# Side-chain swaps in a minibinder against a SnoaL-like domain-containing protein

The target is a SnoaL-like domain-containing protein from Actinomycetes.

Target sequence: MTEKDMKALVERMYAAAMAGDVDAVDEIFAPGFYSHPMGTTGVEAVKNAWREILARYPELRVEADQMVAEGDTVAVRASVYPRPGADGEPAALLEMMRVEDGRIAELWAASNVSLR

Starting minibinder: MSEFERELREILEFGESIEEKVEEFEEENAEYAEKYGYPPEVKFNLIWVRLLIKLAREVMKRFPELAKRLLKLAEEALKEAIEEIRRAKQ

Predicted complex (target, then binder):
Amino acid sequence: MTEKDMKALVERMYAAAMAGDVDAVDEIFAPGFYSHPMGTTGVEAVKNAWREILARYPELRVEADQMVAEGDTVAVRASVYPRPGADGEPAALLEMMRVEDGRIAELWAASNVSLR
Amino acid sequence: MSEFERELREILEFGESIEEKVEEFEEENAEYAEKYGYPPEVKFNLIWVRLLIKLAREVMKRFPELAKRLLKLAEEALKEAIEEIRRAKQ
């Protein structure tokens, strides 16, 4: 999978998350996906997390500001706007993903705020 | 100390050196920040420096080369903050 393809996968993931398209999770994430931030295995936790965050922030916007790829991994600097148009600065989100067979297999993350 | 343990120590020391430079930056610009607040670009880059160091420490045992790249990016973000505050003071 090329660097361009991995970046496109990340963009697809953020777009699906903003849209609440939980059915896309099965195409974007590997069945054995592991999330270090959540401590979970499998895609059902991802679907639940997307449902929960959009219930709380129905107008959530995520912008991928910069992406860096190395081998089968990609790191993303993203700005998160829980309530676009409100005063205040976006939340800063740094994610790192390992890609396997065209799907996200593993996730690390750091943020300056908790949205959960 | 094994070669792997030595490599991890070097990565940790690299991250610590960047944190020391952030502290120096904050001390040097404390009066400006108190009077005017940091410019948004400076504030954003300082946040990125800290996040990059945190992630590098989390992944370094499994991905030491990526951890080093993340720390290089942290150095670049700090360099940008230094240039941005210098321009704001002019």

All structures and binding outcomes described here are computed predictions, not measurements.

## K54Y

This swap worsens predicted affinity. The binder's Lys54, on helix 2, only grazes target Ala110, and the tyrosine mutant has no reliably modelled position, so the contacts do not explain the loss. The parent sequence, meaning the best design so far, changes only when a mutant improves on it, and so keeps lysine.

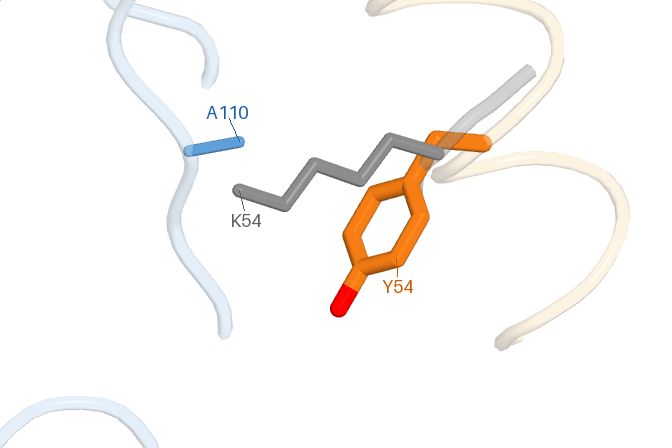
K54Y beside target Ala110, with the old side chain in gray, the new one in orange and the target in blue. In every panel, a dashed line is a polar contact in that particular model; the discussion ignores those that don't recur across predictions.

## L55Q

With L55Q in place, the binder is predicted to underperform the parent sequence. Leu55 on its second helix rests against target Leu94, a pairing of two nonpolar side chains. The mutant's placement is uncertain, but a glutamine amide would probably shed water here without finding a hydrogen-bond partner.

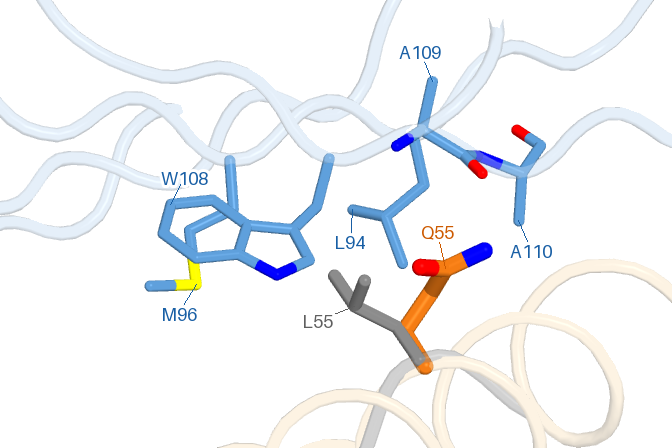
L55Q overlaid on the parent's pose, near target Leu94, Met96 and Trp108.

## F63N

Modelling places F63N below the parent sequence. From a binder loop, Phe63 lies against target Thr73, Met96 and Trp108. No dependable arrangement emerges for asparagine, which is likely too small and polar to cover this mostly hydrophobic patch.

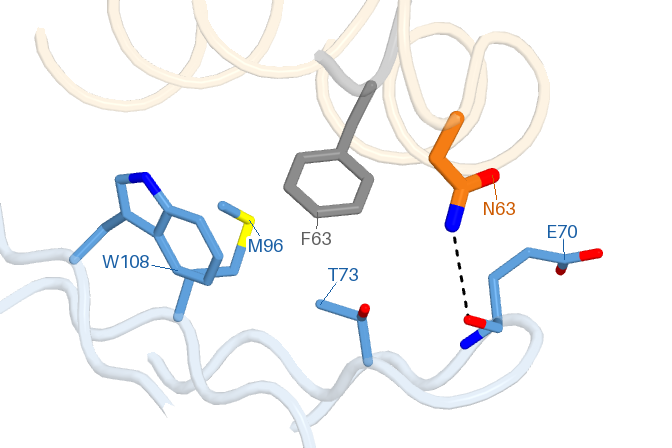
F63N with target Glu70, Thr73, Met96 and Trp108.

## R62N

R62N is a predicted loss for binding. The binder's Arg62, on helix 2, forms a salt bridge with target Glu106, despite the like charge of target Arg98 nearby. Neutral asparagine would remove both attraction and repulsion. Its geometry is unresolved, but the outcome suggests that the attraction matters more.

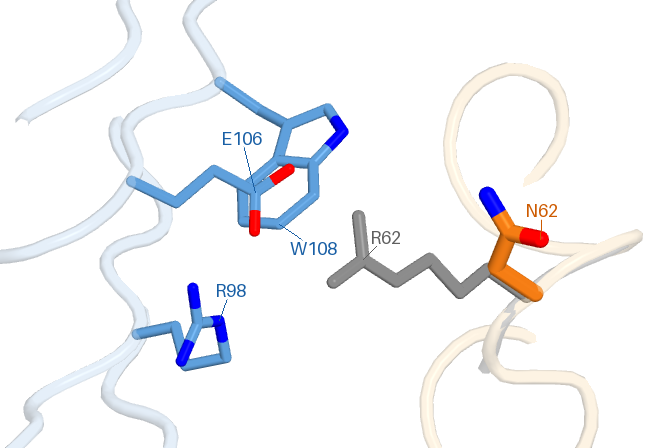
R62N overlaid on the parent's pose, with target Arg98, Glu106 and Trp108.

## I47V

After I47V, predicted affinity is about the same. Isoleucine and valine at this helix 2 position both lean on target Asn112. Valine remains branched and nonpolar, so isoleucine's extra carbon seems dispensable. With no clear gain, the parent sequence keeps Ile47.

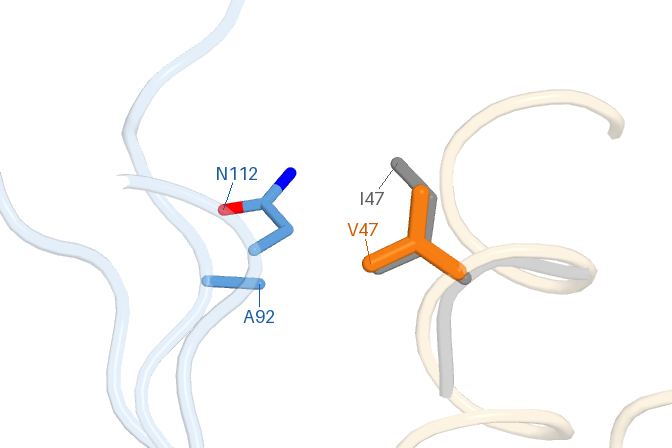
I47V beside target Ala92 and Asn112.

## L73K

Carrying L73K, the binder is expected to bind less well than the parent sequence. Its Leu73, on helix 3, meets Val68 on a target strand. The mutant cannot be placed with confidence, though a charged lysine is plausibly a poorer partner for valine's hydrocarbon surface.

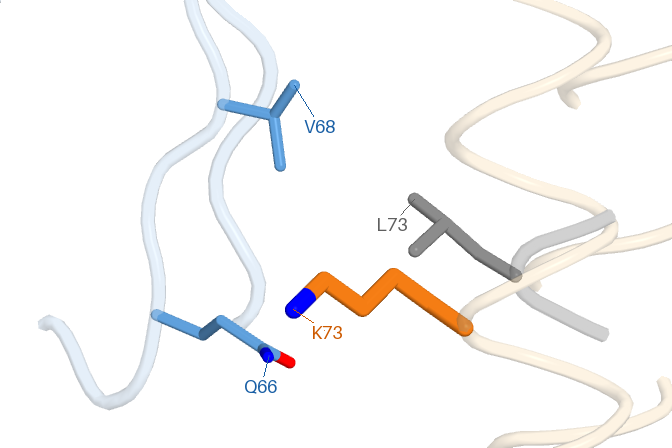
L73K near target Gln66 and Val68.

## L51M

The prediction for L51M falls below the parent sequence. Leu51 on binder helix 2 nestles among target Ala92, Leu94, Ala110 and Ser111. Methionine is also hydrophobic, so leucine's compact, branched shape may be what counts, although the mutant's own contacts remain uncertain.

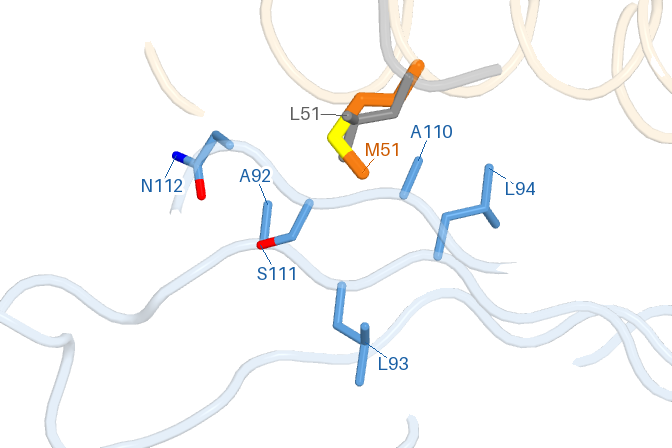
L51M among target Ala92, Leu94, Ala110 and Ser111.

## R69H

R69H costs the binder predicted affinity. Its Arg69, on helix 3, touches target Val68, hydrogen-bonds to the backbone of target Ala69 and forms a salt bridge with target Glu70. Histidine yields no trustworthy model, but being shorter and mostly neutral, it is unlikely to do all of these jobs.

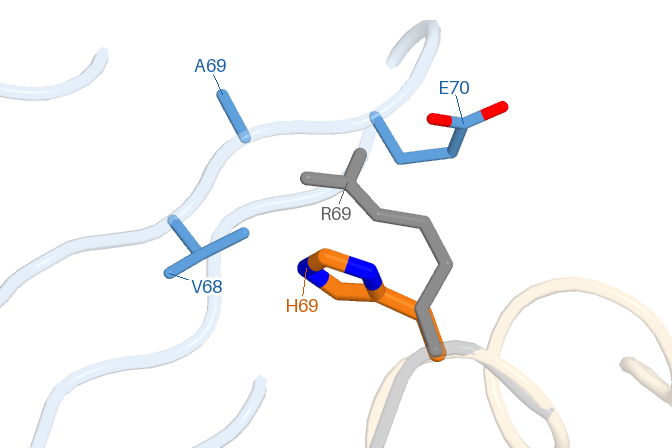
R69H overlaid on the parent's pose, with target Val68, Ala69 and Glu70.

## I47H

Computed affinity worsens with I47H. The binder's Ile47 sits against target Asn112, and whether histidine keeps that contact is unclear. Since valine is tolerated, the site may prefer a branched aliphatic group to a polar ring.

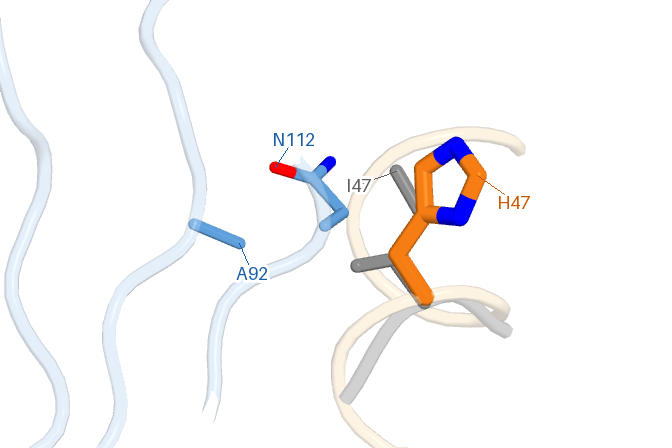
I47H beside target Ala92 and Asn112.

## F63Q

With F63Q, the binder is predicted to trail the parent sequence. Glutamine is longer than asparagine, yet it too has no settled position. Both results suggest that an amide cannot replace the phenyl ring against target Thr73, Met96 and Trp108.

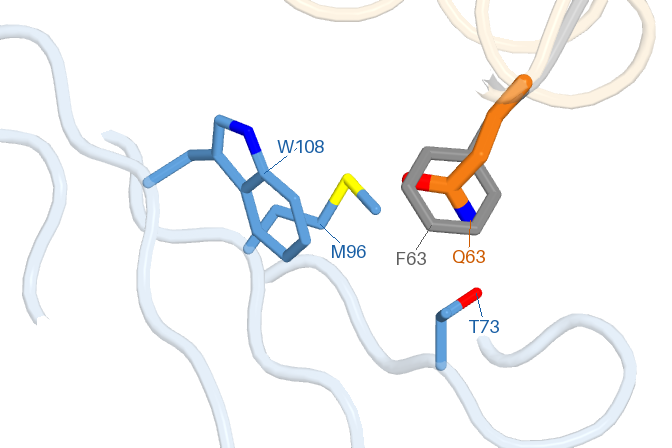
F63Q overlaid on the parent's pose, with target Thr73, Met96 and Trp108.

## R62H

Modelling ranks R62H beneath the parent sequence. The mutant's contacts are undetermined, but histidine, like asparagine, lacks arginine's reach and dependable positive charge. Losing the salt bridge to target Glu106 would account for both swaps.

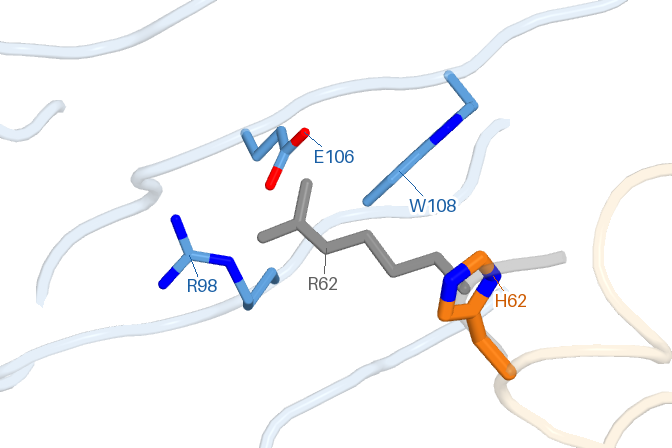
R62H near target Arg98, Glu106 and Trp108.

## K54L

K54L is a loss for modelled binding. Leucine, like tyrosine, leaves the complex poorly defined. The faint contact between binder Lys54 and target Ala110 explains neither result, a reminder that a residue with little contact is not necessarily free to change.

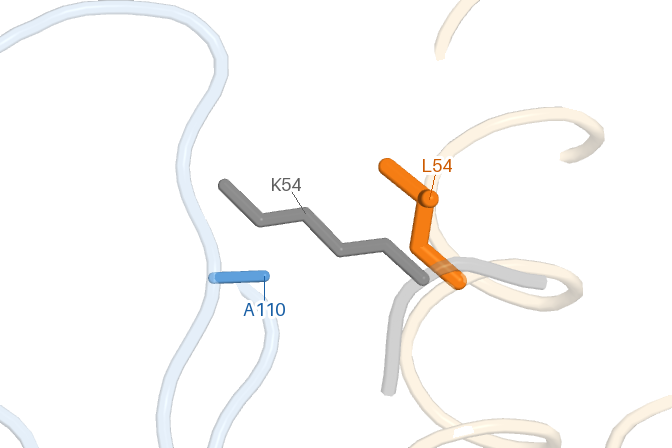
K54L beside target Ala110.

## F63W

This swap lowers predicted affinity. Tryptophan preserves the aromatic character that binder Phe63 presents to target Thr73, Met96 and Trp108, but finds no convincing fit. Its larger ring system may be too bulky. Taken with the amide mutants, this suggests that both size and hydrophobicity matter.

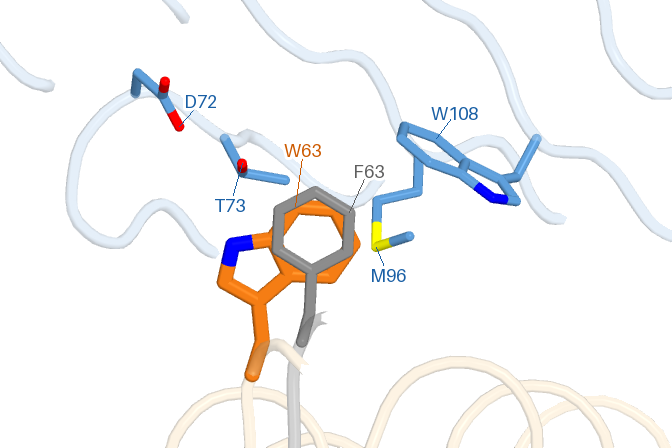
F63W with target Asp72, Thr73, Met96 and Trp108.

## F44R

With F44R in place, the binder is predicted to outbind the parent sequence. Phe44 on its second helix only brushes target Asp65 and Ser79, whereas arginine hydrogen-bonds to target Ser79 and the backbone of target Pro90. A long hydrogen-bond donor seems to suit these polar groups, to which a phenyl ring offers little. The swap is carried forward.

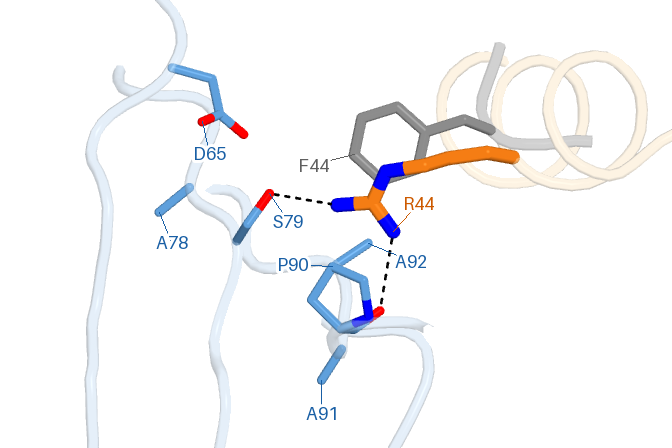
F44R with target Asp65, Ser79 and Pro90.

## E65R

Modelling places E65R above the parent sequence, which now carries F44R. The binder's Glu65, on helix 3, lies against target Glu70, bringing negative charges together. Arginine keeps the packing and adds a salt bridge, so the gain probably comes from turning repulsion into attraction. E65R joins the parent sequence.

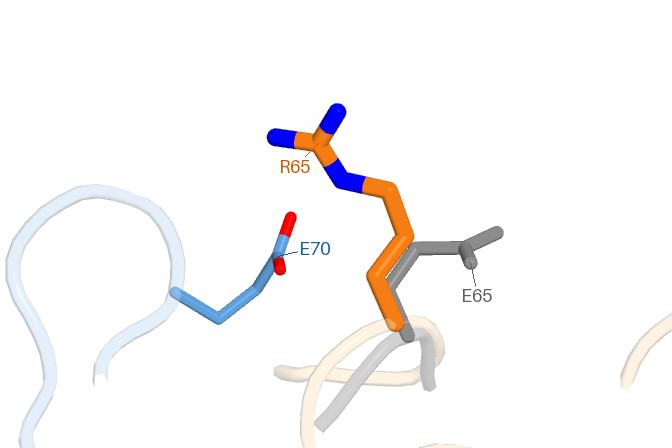
E65R beside target Glu70.

## R69P

R69P is a large predicted loss for binding. In the current parent sequence, Arg69 hydrogen-bonds to the backbone of target Ala69 and both packs and pairs its charge with target Glu70. The mutant has no reliable bound structure. Proline can supply neither polar interaction and may also distort helix 3, so Arg69 stays.

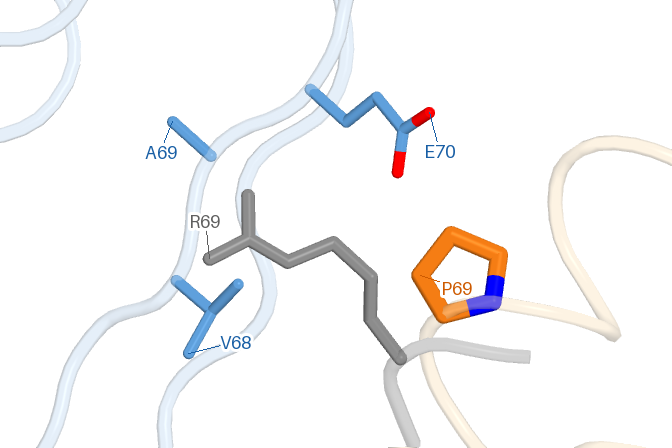
R69P near target Val68, Ala69 and Glu70.

## W48M

Predicted affinity falls sharply with W48M. Trp48 on binder helix 2 spreads across target Arg77, Ala92, Leu93 and Leu94, while methionine retains only Arg77. The binder's Arg44 also loses its hydrogen bond to the backbone of target Pro90. The broad indole thus seems both to cover the strands and to steady a neighboring interaction, and it is kept.

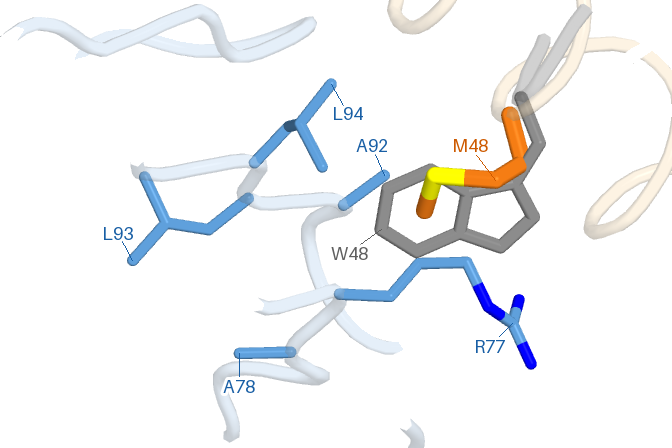
W48M with target Arg77, Ala92, Leu93 and Leu94.

## L66M

With L66M, the binder is predicted to outbind the parent sequence by a wide margin. Its Leu66, on helix 3, touches target Glu70 and Met96. Methionine keeps both and also reaches target Val68, Ala69, Thr73, Val74 and Ala75. The longer, flexible chain probably settles against the strands in a way that branched leucine cannot. The swap is carried forward.

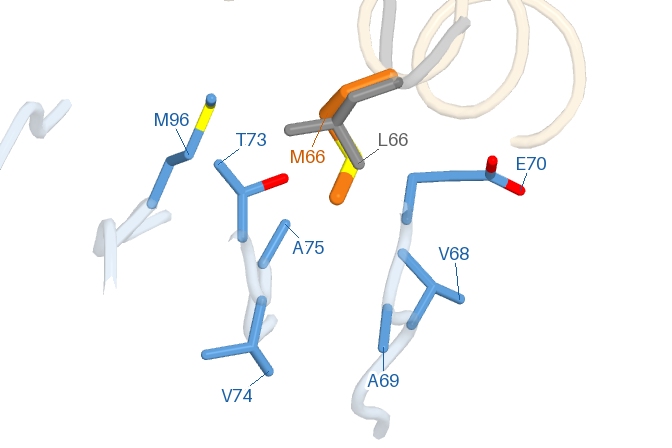
L66M among target Val68, Ala69, Glu70, Thr73, Val74, Ala75 and Met96.

## F44R, E65R and L66M together

The best design combines these three swaps. Its predicted binding is far better than that of the starting sequence, and its interface is modelled with confidence.

Final minibinder: MSEFERELREILEFGESIEEKVEEFEEENAEYAEKYGYPPEVKRNLIWVRLLIKLAREVMKRFPRMAKRLLKLAEEALKEAIEEIRRAKQ

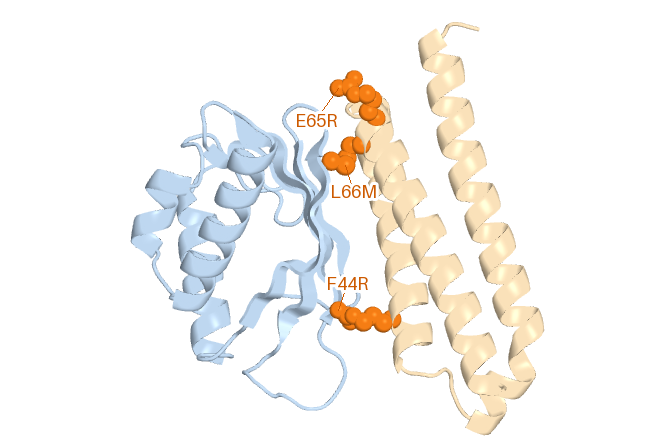
The whole final complex, with the target in pale blue, the binder in pale orange and the F44R, E65R and L66M side chains as orange spheres.

## What the target wants from a binder

The predictions favor a closely fitted hydrophobic face laid across the target's strands. On the binder, that means a broad aromatic Trp48, leucines at 51 and 55, Phe63 against target Met96 and Trp108, and Leu73 against target Val68. Binder position 47 accepts isoleucine or valine. Shape has to be judged site by site, since replacing leucine with methionine is strongly favored at 66 and disfavored at 51.

Around this face, the predictions favor binder arginines: at 44 for hydrogen bonds to target Ser79 and Pro90, and at 62 and 65 for salt bridges to target Glu106 and Glu70, respectively. Arginine is also preferred to histidine or proline at 69, although in the final model it only rests on target Val68.

The predictions argue against polar side chains on the hydrophobic face, shorter replacements for Arg62 or Arg69, an acid facing target Glu70, methionine at 48 and a larger ring at 63. They also favor lysine over tyrosine or leucine at binder position 54, for reasons the contacts do not reveal.